Engineer: What surface does this nanobody cover on its target, a DUF3299 domain-containing protein from Acetobacteraceae?

The target: MTARMAAMFGLVLVAAGAAAAQEGELWEPATTTAMAITGRVTFAPDRITFGNRASLPLEPAGEIPNFRAEGQRVTAALYRVTEPANPVLLRGSRLCAQGRPVRAIVVWQPPPIGAAPPGPSRAMAAFSSQTTPQEAEAAGSCGTFHYEVPQPRGPR

The starting nanobody: QVQLVESGGGLVQPGGSLRLSCAASGFTISKATMYWVRQAPGKGPEWLSHMAAKGDETKYTDSVKGRFTISRDNAKNTLYLQMNSLKPDDTAVYYCVAFLILRGLGTYWGQGTQVTVSS

Predicted starting complex, target first:
């Protein structure tokens, strides 16, 4: 009477969960203020990364359909900073005044100033307030920053 | 899935007209800033015209102002470029571009349509 017990050697699976890096949109600074403070920005729905590699985690928080910027009304995208902070950026600068964490970032397309159509661009405003802002100059505004979005040279 | 498909290009003689179409899917055209862009052989892209999401603002570059008209049909989710008084210098690949400002900000390009203006 021969009972064969097949001992299955348990395979310990090593979880190699490196989350794939989330791609972002590249923003080139278009103003002296953006060049001096943020530098080149990588913007993704879950994270903004500045030129010195400091970053803020984000969560999309909807639209602001009549956001006032530069004397015009635009539809803007609201992002909440999920871990409020005011990191040191280029040249020792910060988005907000010292002691005021960034709590929200609002993104829009700047209205055109000239007669010719602009290429794609981004503007953002940072806020230290939890209140949903209705304009770029709202209470808790830390400033407004302008960028160009590099485009491919066309199909090769 | 955002997609833009241009059509209506072709060969036309100087002084002629064409109407380009850009069929959009995966988003609502009235919620985006829409552009027409062309690229002539050996040149960088030229941003010709745009229409704001609300449809109440359009702009044109000087080289096409008065000859080209941007328009859209929200019910068909389609952008148009009416091109009149065409010149050989208008020969290019024409692209439709959408600039989305909602969740997942992005700039999206169609594959283009060839316009050739020649005798």
């Amino acid at each position: 009477m021969t009972a064969r017990m097949a001992a299955m050697f348990g395979l310990v699976l090593v979880a190699a969960g490196a989350a794939a890096a989330q791609e972002g949109e590249l923003w080139e600074p278009a103003t002296t203020t953006a060049m001096a403070i943020t530098g080149r920005v990588t913007f993704a729905p879950d994270r903004i990364t500045f030129g010195n590699r400091a970053s803020l985690p984000l969560e999309p928080a909807g639209e602001i359909p009549n956001f006032r910027a530069e004397g015009q009304r635009v539809t803007a995208a609201l992002y909440r900073v999920t871990e409020p902070a005011n990191p040191v950026l280029l040249r020792g600068s910060r988005l907000c005044a010292q002691g005021r964490p960034v709590r929200a970032i609002v993104v829009w397309q700047p209205p055109p100033i000239g007669a010719a159509p602009p290429g794609p661009s981004r503007a953002m405003a940072a806020f230290s307030s939890q209140t949903t802002p209705q304009e770029a100059e709202a209470a808790g505004s830390c400033g407004t920053f302008h960028y160009e979005v590099p485009q491919p040279r066309g199909p090769r | 899935q955002v997609q833009l498909v241009e059509s209506g290009g072709g060969l036309v003689q100087p002084g002629g007209s064409l109407r380009l179409s850009c069929a959009a899917s995966g988003f609502t055209i009235s919620k985006a800033t829409m552009y027409w862009v062309r690229q002539a052989p050996g040149k960088g892209p030229e941003w010709l015209s745009h229409m704001a999401a609300k449809g109440d603002e359009t702009k044109y570059t000087d080289s096409v102002k008065g000859r080209f008209t941007i328009s859209r049909d929200n019910a068909k989710n389609t952008l148009y470029l009416q091109m009149n008084s065409l010149k050989p210098d208008d020969t290019a690949v024409y692209y439709c571009v959408a600039f989305l400002i909602l969740r997942g900000l992005g700039t999206y390009w169609g594959q283009g349509t060839q316009v050739t203006v020649s005798s």

Analyst: It covers several strands and the proline-rich loops beside them. CDR3 lies against target F43, E63 and P120 to R122, CDR2 meets target P112 and P117, and CDR1 reaches target Q109. Numbering is sequential along each chain, without an antibody scheme. All structures and binding effects here are predictions, not experimental findings. Each mutant is built on and compared with the baseline, the best design so far.

Engineer: Give me a call on L100→D: keep, cut, or indifferent?

Analyst: Cut; predicted binding worsens. This CDR3 leucine only grazes target R122. Aspartate might seem a natural partner for arginine, but the mutant has no reliable placement on the target, so nothing supports a salt bridge.

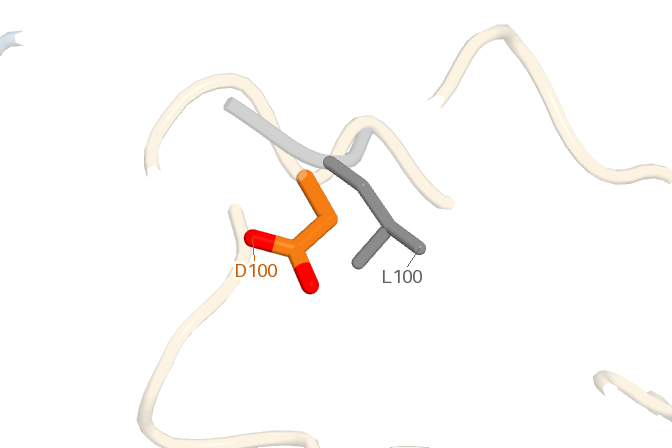
L100→D overlaid on the baseline pose, with the old side chain gray, the new one orange and no target residue (blue in these views) near enough to draw. Dashes in these pictures mark polar contacts in a single prediction; the text counts only contacts that most of the models share.

Engineer: Is L100→E harmful or helpful?

Analyst: Harmful, the prediction suggests. Glutamate reaches farther than aspartate, yet the pose is again uncertain. Perhaps the loop needs an uncharged side chain here.

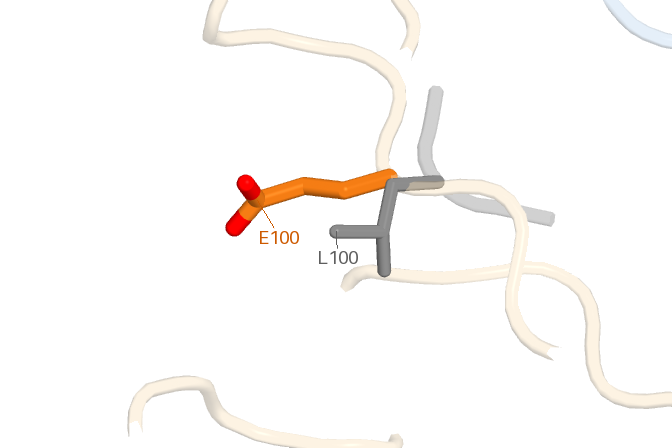
L100→E, with no target residue close enough to show.

Engineer: State how F99→H with L100→D alters the interaction with the target.

Analyst: The predicted interaction is greatly diminished. F99 in CDR3 rests against target Q109, P120, S121 and R122, and the mutant finds no convincing pose. The drop exceeds that of L100→D alone, so a smaller, more polar ring probably adds damage.

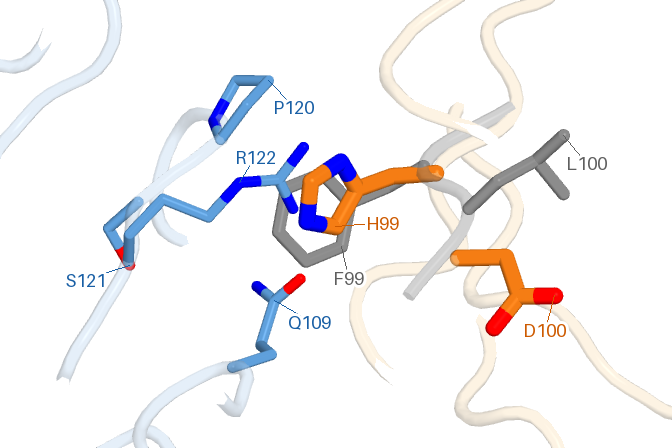
F99→H and L100→D overlaid on the baseline pose, beside target Q109, P120, S121 and R122.

Engineer: What is your call on E57→L?

Analyst: Cut; modelled binding worsens. E57 in CDR2 lies against target P112. Leucine could suit a proline ring, but the complex becomes uncertain, and the contacts don't say why.

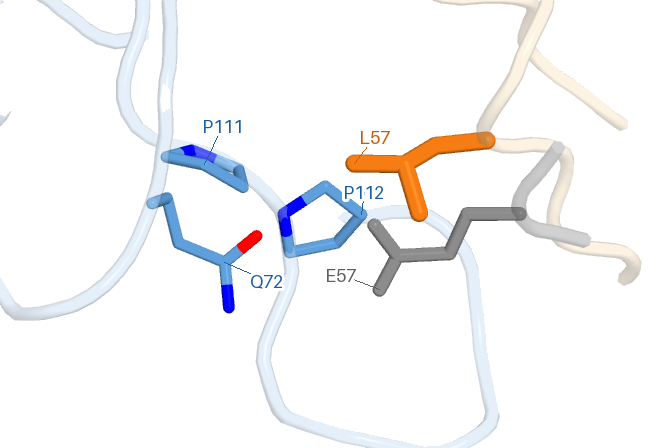
E57→L near target Q72, P111 and P112.

Engineer: Does L105→G harm or help?

Analyst: It is predicted to harm. L105 in CDR3 sits against target F43 and R122. Glycine removes that side chain and adds flexibility, either of which could explain why no clear pose emerges.

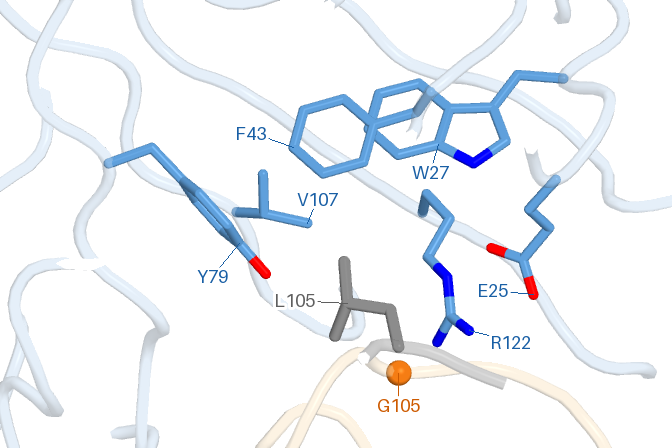
L105→G overlaid on the baseline pose, near target F43 and R122.

Engineer: How does T33→K alter the interaction?

Analyst: The computed interaction is diminished. T33 in CDR1 just brushes target Q109, and with lysine the placement is unreliable. A long, charged side chain may fit poorly there.

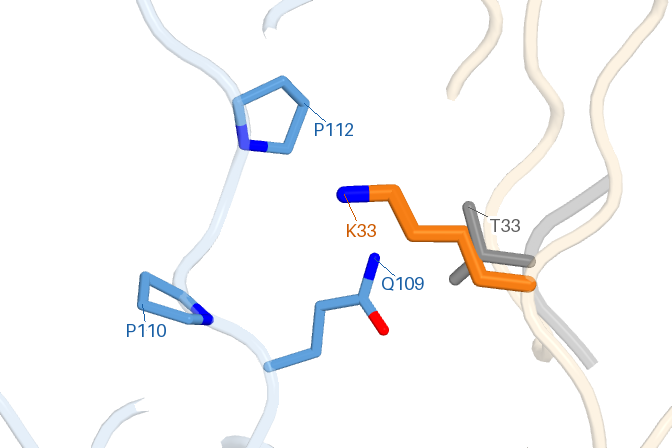
T33→K beside target Q109, P110 and P112.

Engineer: Y35→L with L105→P: keep, cut, or indifferent?

Analyst: Cut; expected binding worsens, with no dependable pose. Leucine cannot make the hydrogen bond from Y35 in CDR1 to target Q109, while proline constrains the backbone where L105 meets target F43 and R122. Either could be responsible.

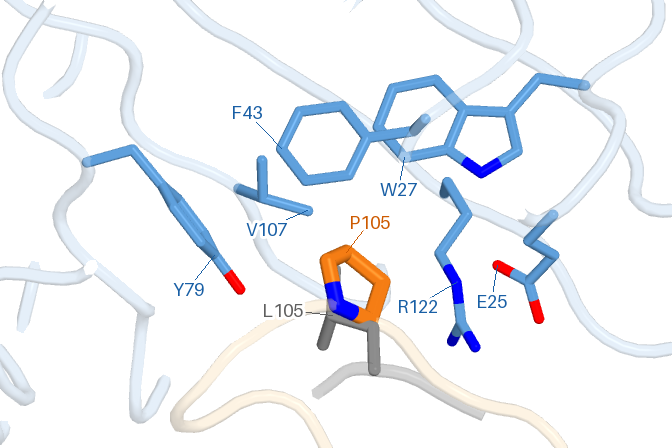
L105→P near target F43 and R122.

Engineer: Is L105→Y harmful or helpful?

Analyst: Helpful, by prediction, and it becomes the baseline. Leucine offered only nonpolar contact with target F43 and R122. Tyrosine lies against target E25, F43 and P45 and hydrogen-bonds to E25, W27 and R122, so a ring with a hydroxyl seems to suit this mixed patch. Elsewhere, nanobody K31 gains a salt bridge to target E63, while nanobody F99 loses touch with target S121.

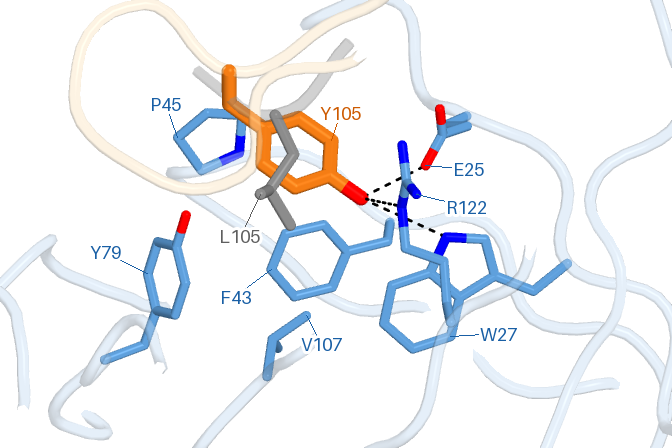
L105→Y among target E25, W27, F43, P45 and R122.

Engineer: State what G55→T with F99→Y does to the interaction.

Analyst: It is sharply diminished in the prediction. G55 in CDR2 has no lasting target contact, F99 leans on target R122 in this baseline, and the mutant cannot be placed with confidence. Threonine could strain a glycine turn, or the added hydroxyl could fit badly; the pair doesn't separate them.

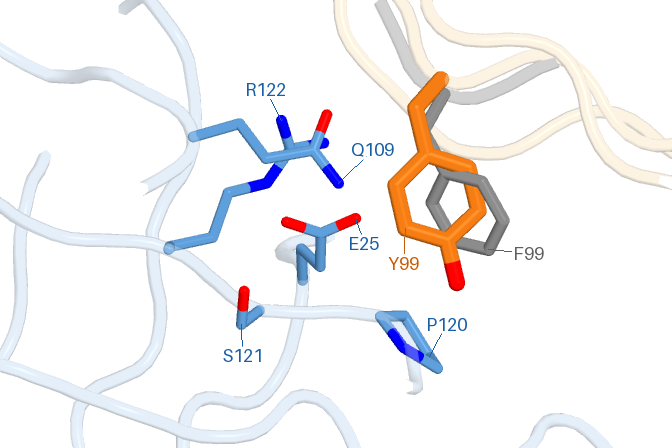
F99→Y near target Q109, P120, S121 and R122.

Engineer: Give me a call on H50→W with Y105→I.

Analyst: Keep both; predicted binding improves, making this the baseline. In CDR2, H50 touched target P112, whereas tryptophan spans P112 and P117, and broad aromatic rings generally pair well with prolines. I105 gives up tyrosine's hydrogen bonds but holds target F43, P45 and R122. Nanobody K59 also gains target A115, and the L100 backbone bonds to target R122. Neither mutation can take the credit on this evidence.

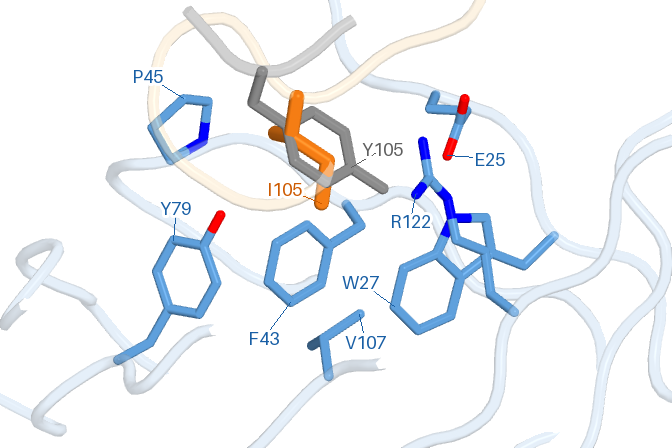
Y105→I near target E25, F43, P45 and R122.

Engineer: Is Y35→F with G106→L harmful or helpful?

Analyst: Very harmful, it appears from the prediction, and the pose is unresolved. Phenylalanine lacks the hydroxyl that bonds to target Q109. G106 in CDR3 bonds to target R122 through its backbone, which a bulky leucine could displace. The blame can't be divided.

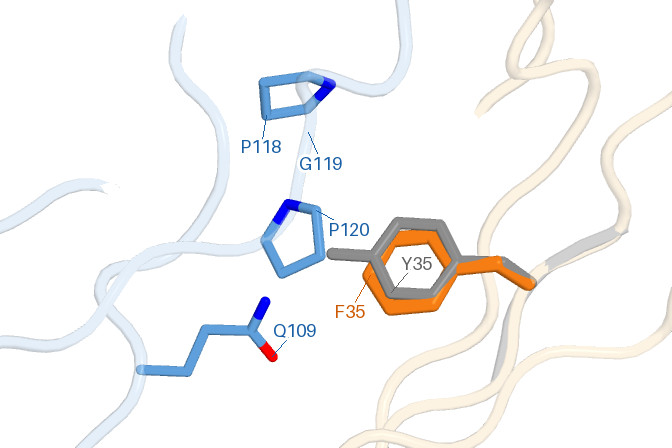
Y35→F overlaid on the baseline pose, near target Q109, P118, G119 and P120.

Engineer: How do W50→F and T107→M together alter the interaction?

Analyst: The modelled interaction is much diminished, with no trustworthy placement. Phenylalanine offers target P112 and P117 a smaller ring. T107 in CDR3 bonds to target E25 through both backbone and side chain, and methionine has no hydroxyl. Either change might matter.

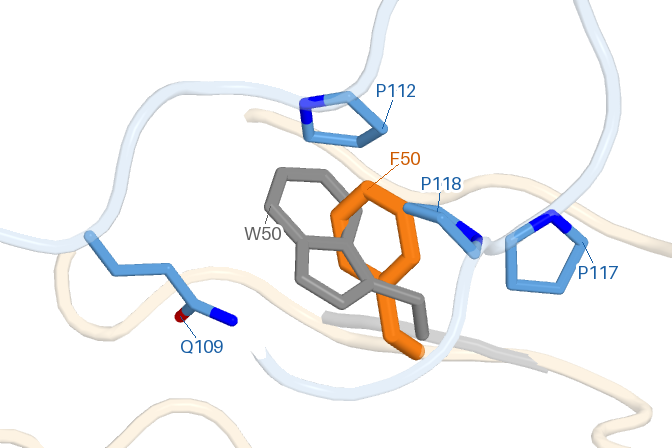
W50→F overlaid on the baseline pose, beside target P112, P117 and P118.

Engineer: Keep, cut, or indifferent on L102→W with I105→W?

Analyst: Cut; predicted binding worsens greatly. L102 in CDR3 nestles against target P60, G62, A77 and Y79, its backbone bonding to Y79, while I105 covers target F43, P45 and R122. No firm pose remains, possibly because the tryptophans together crowd the loop off these strands.

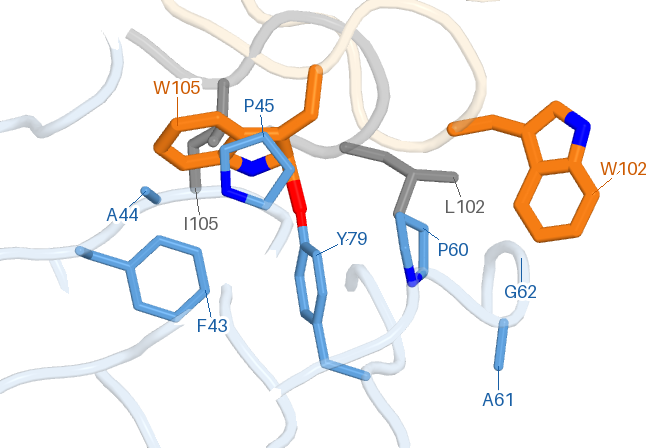
L102→W and I105→W near target F43, P45, P60, G62 and Y79.

Engineer: Is I105→L harmful or helpful?

Analyst: Harmful, as modelled. Leucine keeps target F43 and R122 but trades P45 for E25. Nanobody I101 loses target A76, L102 its backbone bond to target Y79, and T107 a hydrogen bond to target E25. The side chains are isomers, so shape probably matters: isoleucine's branch near the backbone may hold CDR3 in place better.

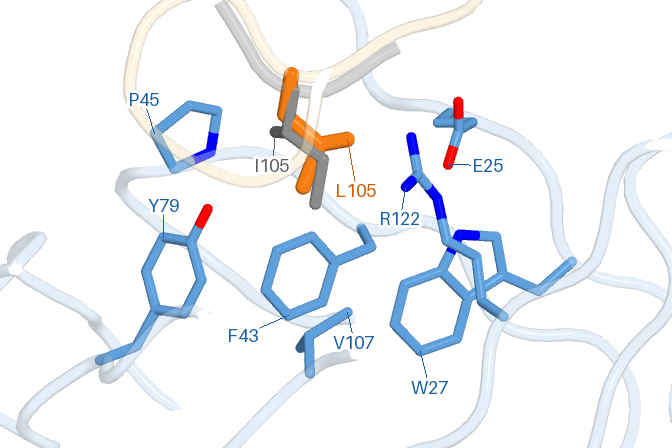
I105→L among target E25, F43, P45 and R122.

Engineer: State how W50→H alters the interaction.

Analyst: The computed interaction is diminished. Histidine keeps target P117 but loses P112, and nanobody K59 lets go of target A115. This reversal isolates tryptophan's contribution, which probably comes from spanning the proline loop.

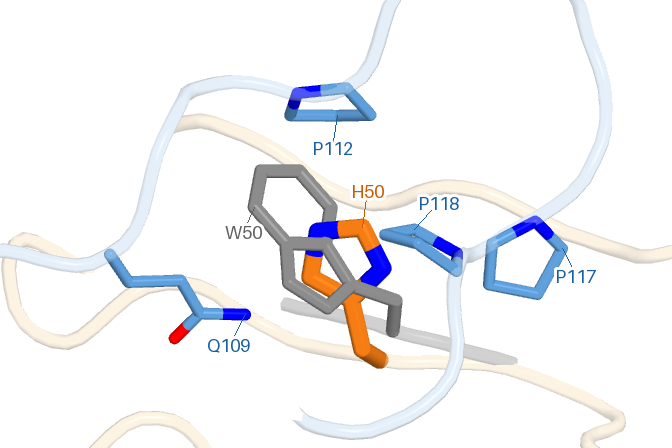
W50→H beside target P112, P117 and P118.

Engineer: What is your call on Y35→V?

Analyst: Cut; expected binding falls steeply. The hydrogen bond to target Q109 goes, and valine makes no steady contact in its place. Nanobody F99 also loses target S121 and R122, and K59 loses target A115. Tyrosine's reach and hydroxyl seem to support the surrounding interface.

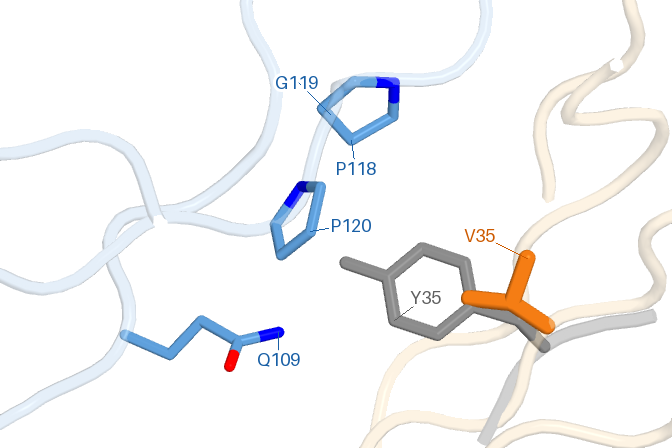
Y35→V near target Q109, P118, G119 and P120.

Engineer: Is F99→Y by itself harmful or helpful?

Analyst: Helpful, the prediction suggests, so it joins the baseline. The ring loses target V149 but stays against Q109, P120, S121 and R122, and tyrosine adds hydrogen bonds to the S121 backbone and R122. Those plausibly explain the gain. The earlier drop with this mutation may reflect G55→T or the different residues then at nanobody positions 50 and 105.

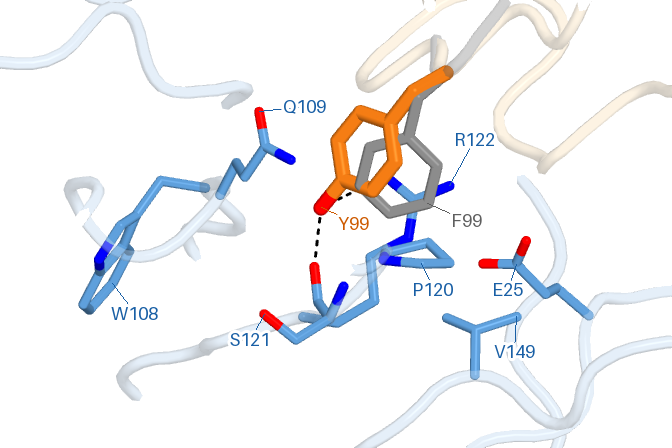
F99→Y among target Q109, P120, S121, R122 and V149.

Engineer: State how K54→H with I105→Y alters the interaction.

Analyst: The predicted interaction is greatly diminished. K54 in CDR2 had no stable contact, while histidine touches target T75. Y105 keeps isoleucine's partners and restores hydrogen bonds to target E25, W27 and R122. However, nanobody T33 loses its bond to target Q109, and K59 loses target A116 and P117. Local gains may come at a cost elsewhere, though neither mutation is isolated.

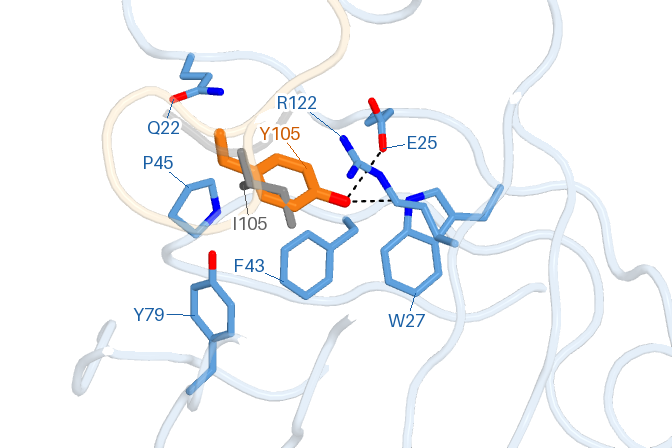
I105→Y among target E25, W27, F43, P45 and R122.

Engineer: Which design comes out best overall?

Analyst: The one carrying H50→W, F99→Y and L105→I. Its predicted binding is far better than the start's, with moderate confidence in the interface.

Its sequence: QVQLVESGGGLVQPGGSLRLSCAASGFTISKATMYWVRQAPGKGPEWLSWMAAKGDETKYTDSVKGRFTISRDNAKNTLYLQMNSLKPDDTAVYYCVAYLILRGIGTYWGQGTQVTVSS

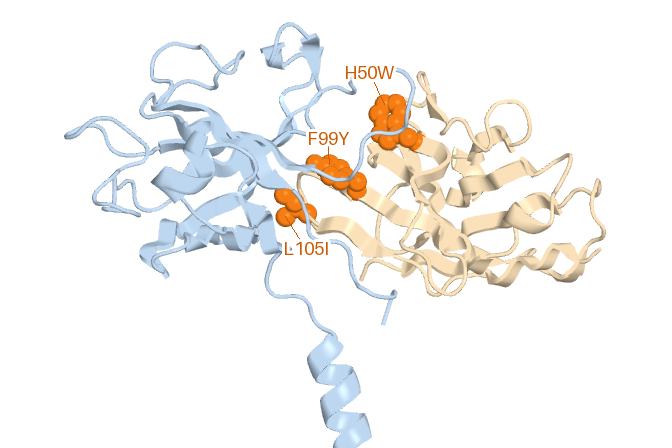
The final complex, with the target pale blue, the nanobody pale orange and the changed side chains as orange spheres.

Engineer: What does this target want from a binder?

Analyst: The predictions favor tyrosines at nanobody positions 35 and 99, the first bonding to target Q109 and the P118 backbone, the second to the S121 backbone and R122. The target's P112 to P118 loop suits a broad tryptophan at 50, with nanobody K59 alongside. At 105, against target F43, P45 and R122, isoleucine and tyrosine each beat leucine in their own settings, and the best design has isoleucine.

The rest of CDR3 supplies nonpolar contact and backbone bonds: nanobody I101 and L102 at target Y79, L100 and G106 at target R122, and T107, also using its hydroxyl, at target E25.

Taken singly, the predictions disfavor acids at 100, lysine at 33, valine at 35, histidine at 50, leucine at 57 and glycine at 105. Histidine at 99 and added bulk at 102, 105 or 106 in the form of tryptophan or leucine also call for caution, although those large losses come only from paired mutations.